# Reading a nanobody's interface with ClpS

The starting design was a 118-residue nanobody set against ClpS, the adapter protein of the bacterial ATP-dependent Clp protease.

Target sequence: MTQTRQTRVPFTAGISAGPQTTYRPLETEEASEQAVSDEPPMYRVLLLNDDFTPMDFVVQILMQLFGMTFDQANAVMLEVHHYGRGVCGEFTREIAETRVSQVNQIAREHEYPLMCVMERAD

Starting nanobody: EVQLVESGGGLVQPGGSLRLSCAASGFTLSGFTMSWVRQAPGKGLEWIGRILGYGTTKYNPSLQSLVTISRDNSKNTLYLQMNSLRAEDTATYYCARENLIILAMDYWGQGTTVTVSS

Here is the predicted structure of the unmutated complex.
């Protein structure tokens, strides 16, 4: 029998206030009334560079939350470092909002200033 | 499968030093933040510190001067160096893998016991 510990122990000392979210009221949907597409609009999720977040934290975020391989995550991390921002992926609105909130919450719990944002991909 | 196996515990005199090891298998250690946690008899869990994939560390401020966390990627092994040990450092010491999605540790070792006694 494989020995897997299932006990979860949240241990981040100084866990800050609740998650940051790019919550948008329903009225933001009105901005897309010009589109006649049957497909939901896609959003690009981005990481923004700062001088204090360790590079290996960025790599771990990209691997664990965005499913990147180690090499892919390193490449995006270098884009963030060199160009000021890096693309984590493209998602529907609801998924993008969740990823942004998760990244920002995790960053604040680790006391890093890393910022994750989203923008319409069209 | 993910496994973590601690070793190196035992009896040590006050003022002594000890290095614990955590052998990881089933995943590449360098892709994950790893933590050391201890539990003294009859007490709750106490976080010691963490090490990120490229070696960035953060320590519990109350233990910072006594401990050093390191890693050897060629052996997929995590280490905890403890110095100037005191009776209150008697505990079972665990390594654990952090999971950023659930904001908790998802895999733990069985622990290795350190007893500090004269």
């Amino acid at each position: 029998m494989t020995q897997t510990r299932q006990t979860r122990v949240p241990f981040t000392a100084g866990i800050s206030a609740g998650p940051q979210t790019t919550y948008r009221p329903l009225e933001t949907e009105e901005a897309s009334e010009q589109a006649v597409s049957d497909e939901p609009p896609m959003y690009r999720v981005l990481l923004l560079n700062d001088d204090f977040t360790p590079m290996d934290f960025v790599v771990q975020i990209l691997m664990q939350l965005f499913g990147m391989t180690f090499d892919q995550a390193n490449a995006v991390m270098l884009e963030v470092h060199h160009y000021g921002r890096g693309v984590c992926g493209e998602f529907t609105r609801e998924i993008a909002e969740t990823r942004v909130s998760q990244v920002n919450q995790i960053a604040r719990e680790h006391e890093y200033p890393l910022m994750c944002v989203m923008e319409r991909a069209d | 499968e993910v496994q973590l196996v601690e070793s190196g515990g035992g009896l040590v005199q006050p003022g002594g030093s000890l290095r614990l090891s955590c052998a990881a298998s089933g995943f590449t250690l360098s892709g994950f933040t790893m933590s050391w946690v201890r539990q003294a008899p009859g007490k709750g869990l106490e976080w010691i510190g963490r090490i990120l994939g490229y070696g960035t560390t953060k320590y519990n401020p109350s233990l910072q001067s006594l401990v050093t966390i390191s890693r050897d990627n060629s052996k997929n092994t995590l280490y905890l160096q403890m110095n100037s040990l005191r009776a209150e450092d008697t505990a079972t010491y665990y390594c654990a893998r952090e999971n950023l999605i659930i904001l908790a540790m998802d895999y733990w070792g069985q622990g290795t016991t350190v007893t500090v006694s004269s």

The binder's CDR2 gathered around target D56, with binder Y54 reaching target V59 and F70. CDR1 met target Q60 and Q64, while CDR3 laid hydrophobic side chains against target I61, L65 and I106. CDR3 and the framework also touched the target's N-terminal stretch. All structures here were modeled, so every effect on binding is a prediction rather than a measurement.

Each variant was compared with the baseline, meaning the best design up to that point. Numbering runs sequentially along each chain, without an antibody scheme.

## CDR2 around target D56

For the L52F variant, the interface was predicted to bind worse. Leucine had rested against target D56 and F57, and the variant could not be placed reliably. A rigid ring may be too bulky for that space.

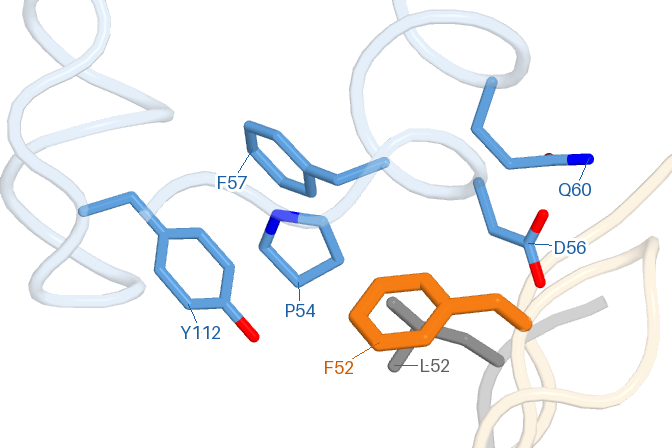
L52F near target D56 and F57, with the old side chain gray, the new one orange and target residues blue. Throughout, dashed lines are the polar contacts of just the one model drawn; only those that persist from model to model count as bonds in the text.

With Y54K, predicted binding moved downward. Tyrosine had leaned on target D56, V59 and F70 and hydrogen-bonded to target N74. No dependable pose emerged with lysine, whose charge probably suits this largely nonpolar patch poorly.

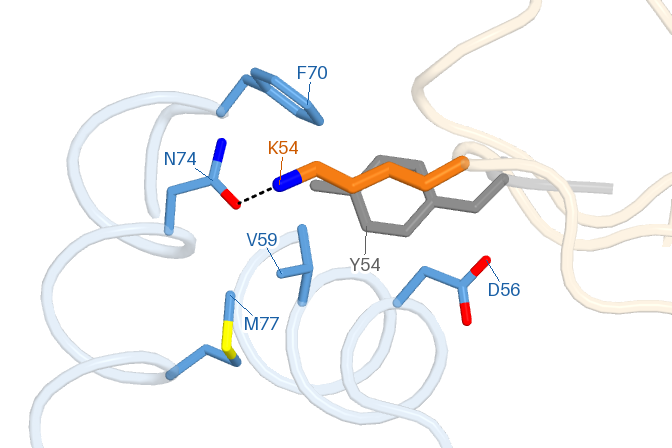
Y54K beside target D56, V59, F70 and N74.

In silico, T56Q lowered affinity. Threonine had touched target P54 and hydrogen-bonded to target D56 through both backbone and side chain. The variant's placement was uncertain, but glutamine's longer arm may be unable to reproduce that close hydroxyl bond.

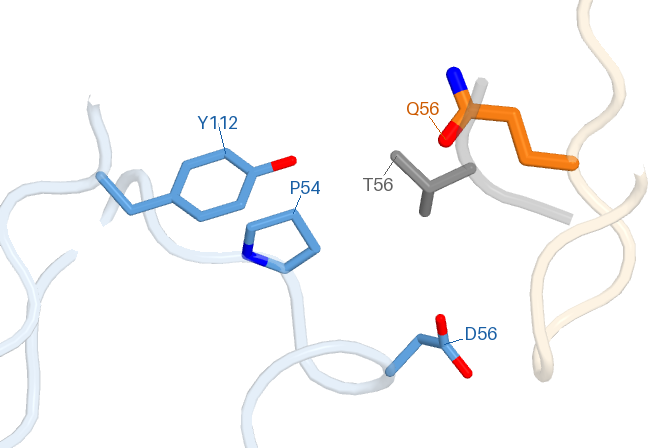
T56Q with target P54, D56 and Y112.

The binder bearing G55H was predicted to engage ClpS about as tightly as the baseline, so glycine stayed. The pose moved, yet the backbone hydrogen bond to target D56 survived, and histidine added no contact of its own.

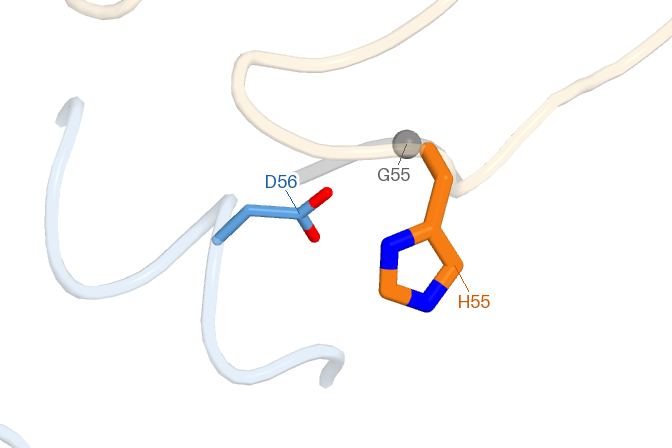
G55H near target D56, with the old binder laid onto the new pose.

Y54F brought computed binding up and became the baseline. Removing the hydroxyl cost the bond to target N74, but in an adjusted pose the residue kept its contacts with target D56, V59 and F70 and added target M55. This patch apparently values nonpolar contact above that hydrogen bond.

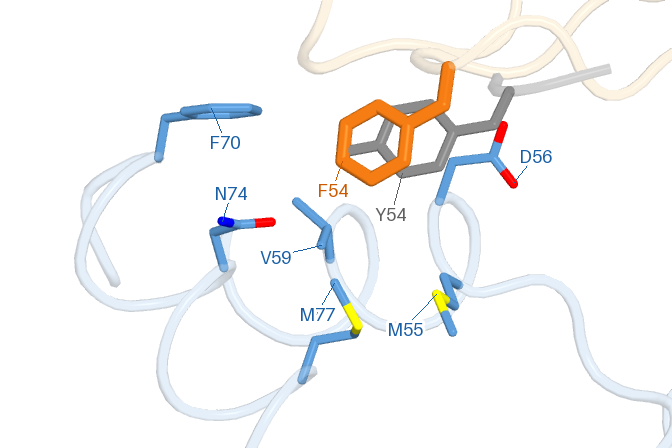
Y54F among target M55, D56, V59, F70 and N74.

## CDR3 against the target helices

L100S/M105Y was strongly unfavorable for predicted binding. Binder L100 had nestled among target Q60, I61, Q64 and I106, whereas binder M105 had no consistent contact in this baseline. The variant found no convincing pose. Losing leucine's hydrophobic bulk is a plausible cause, though neither mutation was tested alone.

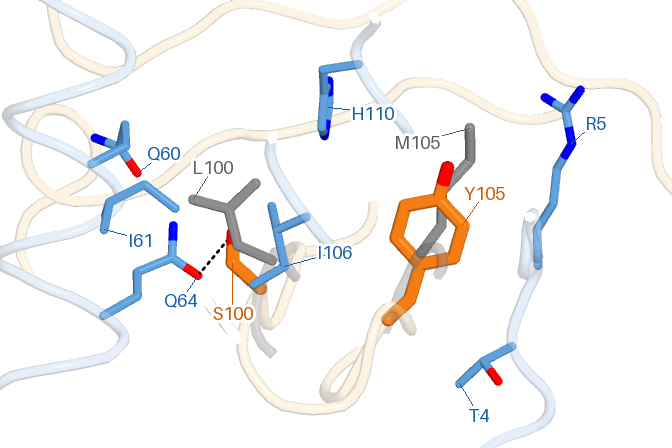
L100S/M105Y with target residues including Q60, I61, Q64 and I106.

## CDR1 and CDR2 near target F70 and Q60

For the S30I variant, the modeled interface bound better, and the mutation was carried forward. Serine had only grazed target F70, while isoleucine settled against it, presumably giving the ring a better nonpolar partner. The binder also shifted, giving up its L52 contact with target P54 and its K58 salt bridge to target E111.

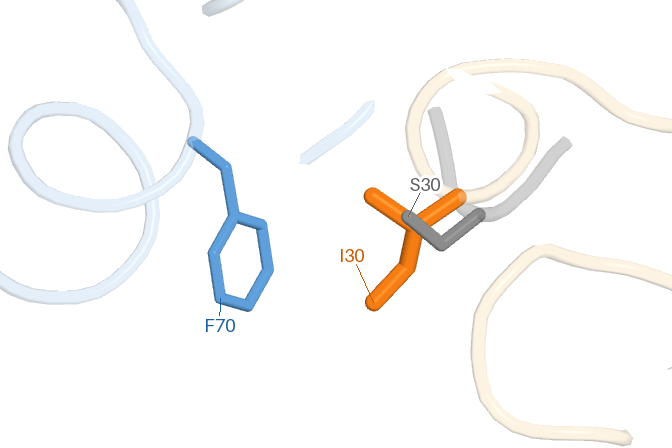
S30I beside target F70.

The predicted direction for G31R was downward. Glycine's backbone hydrogen bond to target Q64 gave way to arginine contact with target M63. The repositioned binder regained its salt bridge to target E111, but binder T33 and G53 lost their backbone bonds to target Q60. Those backbone bonds seem to have been worth more than the gains.

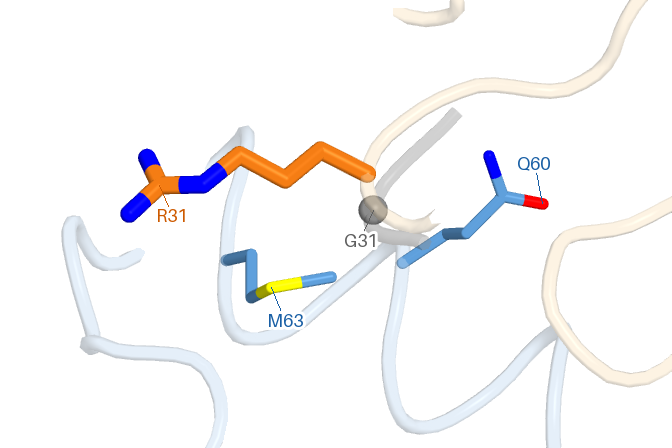
G31R with target Q60 and M63.

In silico, F54N lowered affinity sharply. Phenylalanine had been lying against target M55, D56, V59, F70 and M77, and the asparagine variant had no trustworthy placement. Together with the lysine and tyrosine results, this suggested a site that prefers a large, wholly nonpolar side chain.

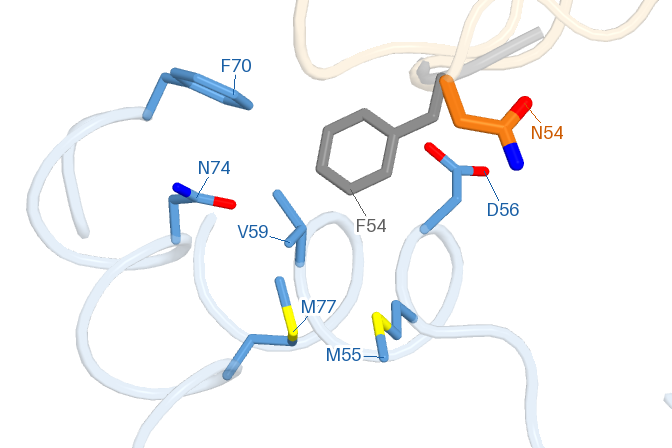
F54N among target M55, D56, V59, F70 and M77.

The binder bearing T33F was expected to hold ClpS less tightly than the baseline. Threonine's backbone and side-chain hydrogen bonds to target Q60 were replaced by ring contacts with target F57, Q60 and H110. As the pose changed, binder L100 lost touch with target F57, Q60 and I61. The new packing apparently could not repay those losses.

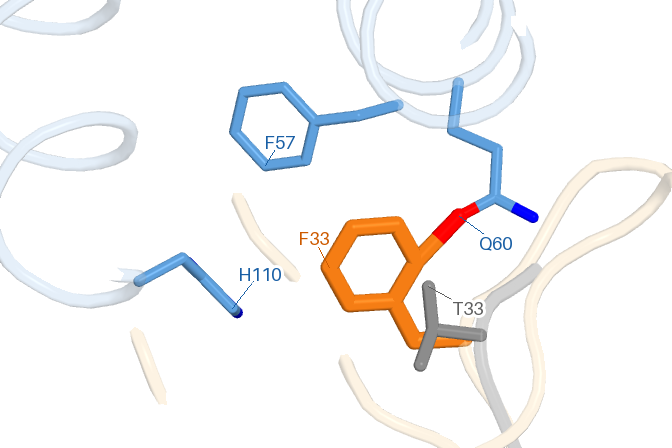
T33F near target F57, Q60 and H110, with the old binder laid onto the new pose.

G53R sent predicted binding far below the baseline. Glycine's backbone had bonded to target Q60, and with arginine the complex could not be modeled with confidence. Having no side chain probably lets this part of the loop approach the helix closely.

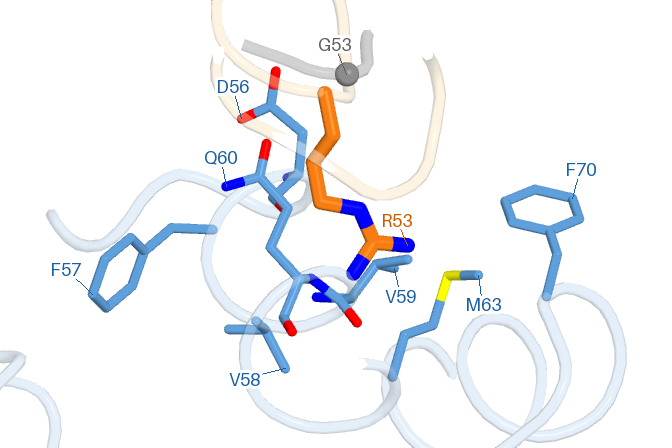
G53R laid onto the earlier design's pose, near target D56, F57, V59 and Q60.

## The margins of CDR1 and CDR2

T28I/R50S was strongly favorable for predicted binding, and both mutations joined the baseline. Neither position touched the target consistently, before or after. The binder resettled and its K58 gained a hydrogen bond to target Y112, but the contacts did not explain so large a gain, and neither mutation can be credited alone.

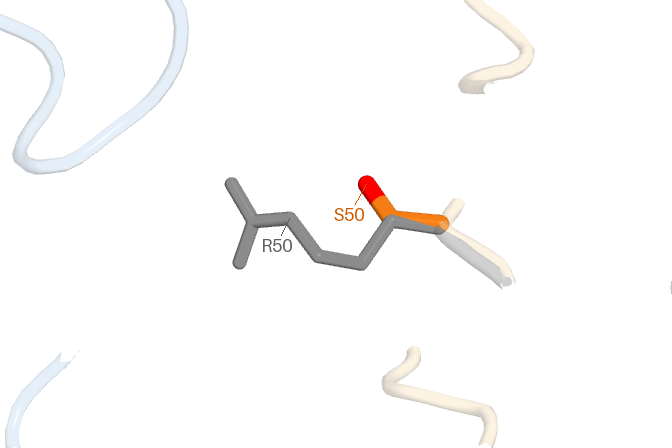
R50S, with the old binder laid onto the new pose and no target residue close enough to draw.

## CDR1 and the edge of CDR3

For the T33L variant, the interface was predicted to bind far worse. Leucine kept the backbone bond to target Q60 but had no hydroxyl for the side-chain bond. In the altered pose, binder K58 lost its bond to target Y112 and binder I101 left target L65. Both replacements for threonine thus pointed to its small, polar side chain as a help in seating the binder.

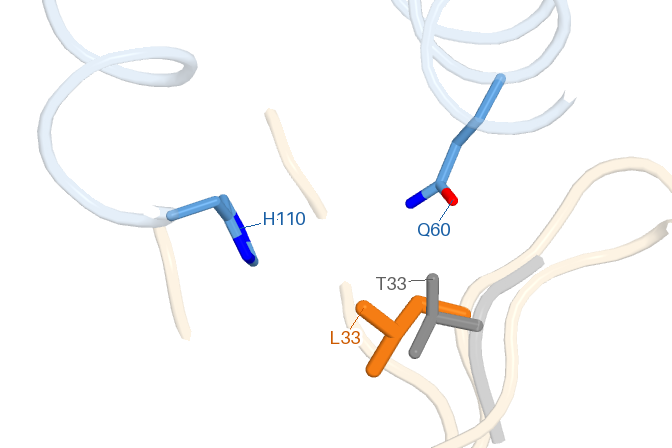
T33L with target Q60 and H110.

With Y107F, computed binding moved in no clear direction, and tyrosine was retained. Although the pose shifted, neither ring made a lasting target contact, so the hydroxyl likely had little to offer the interface.

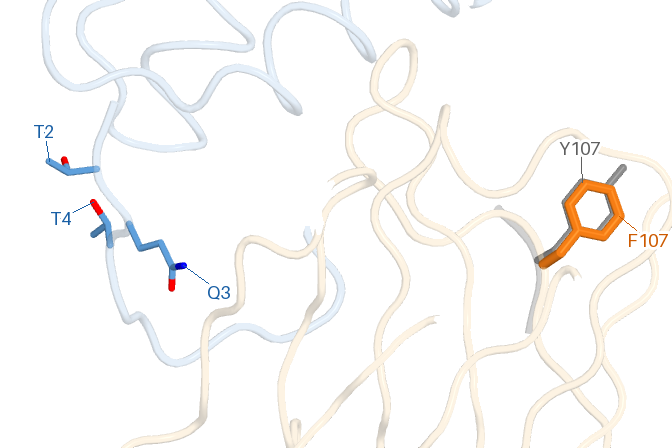
Y107F near target T2, Q3 and T4.

In silico, I30F greatly reduced affinity. Both side chains lay against target F70, so the contacts alone did not account for the drop. With serine also behind isoleucine, the site may prefer a nonpolar group of intermediate size.

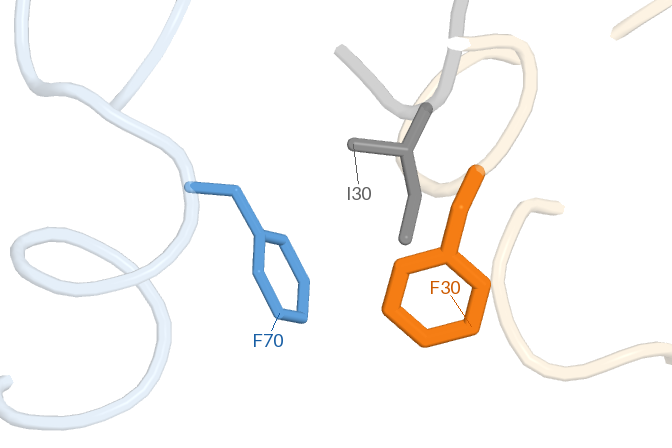
I30F beside target F70.

## CDR2 along target P54, D56 and Q60

The binder bearing T56Y was modeled as engaging ClpS less tightly than the baseline. Tyrosine preserved the contact with target P54 and the backbone bond to target D56, and a change in pose brought binder W108 against target F11. However, the side-chain bond to target D56 disappeared. As with glutamine, a longer polar residue seemed a poor substitute for threonine's well-placed hydroxyl.

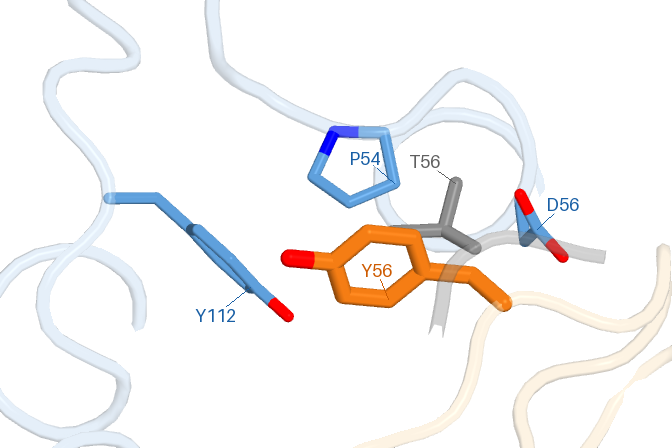
T56Y with target P54, D56 and Y112.

G53L drove predicted binding steeply down. Glycine had supplied a backbone bond to target Q60, and the leucine variant yielded no reliable pose. Since charged and nonpolar replacements both fared badly, the likely obstacle was limited room or a backbone shape that needs glycine.

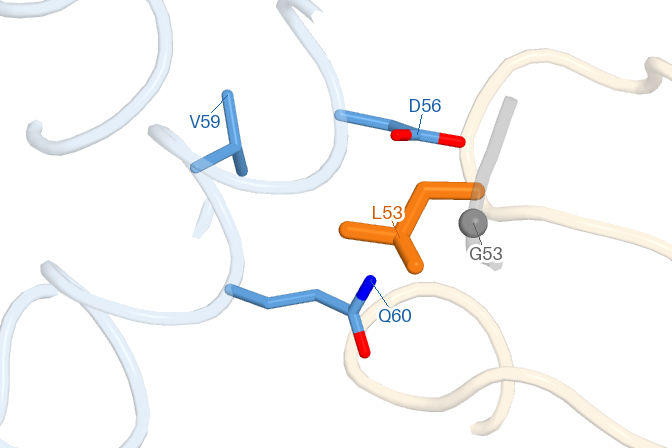
G53L near target D56, V59 and Q60.

## What ClpS wants from a binder

The best design overall carried T28I/S30I/R50S/Y54F. It was predicted to bind far better than the start, with a confidently modeled interface.

Final nanobody: EVQLVESGGGLVQPGGSLRLSCAASGFILIGFTMSWVRQAPGKGLEWIGSILGFGTTKYNPSLQSLVTISRDNSKNTLYLQMNSLRAEDTATYYCARENLIILAMDYWGQGTTVTVSS

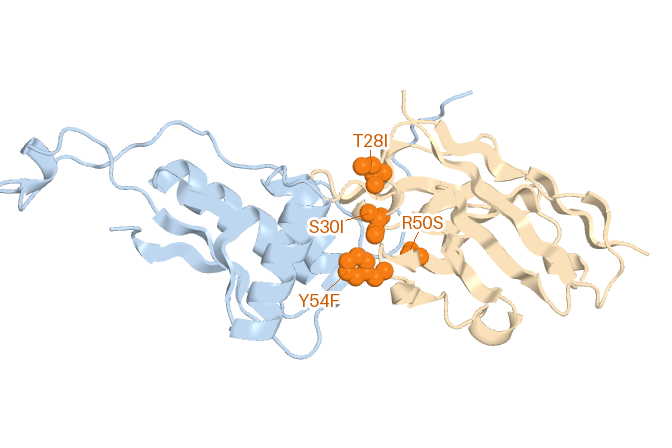
The whole final complex, with the target pale blue, the binder pale orange and side chains that differ from the start as orange spheres.

The predictions favored well-fitted nonpolar side chains on the target's helices: phenylalanine at binder position 54 against target M55, V59 and F70, isoleucine at binder 30 against target F70, and leucine at binder 52 beside target F57. In CDR3, binder L100, I101 and L103 covered target I61, L65 and I106, though none was mutated alone.

They also favored small residues at the hydrogen-bonding sites, with binder T33 and G53 facing target Q60, binder T56 facing target D56, and binder G31 facing target Q64. Binder I28 and S50 were favored as a pair, for unclear reasons, while binder positions 55 and 107 each tolerated the one change tried.

The changes to avoid, by these predictions, were polar or charged groups at binder position 54, aromatic rings at binder 30 and 52, the L100S/M105Y pair, and larger side chains at binder 31, 33, 53 and 56.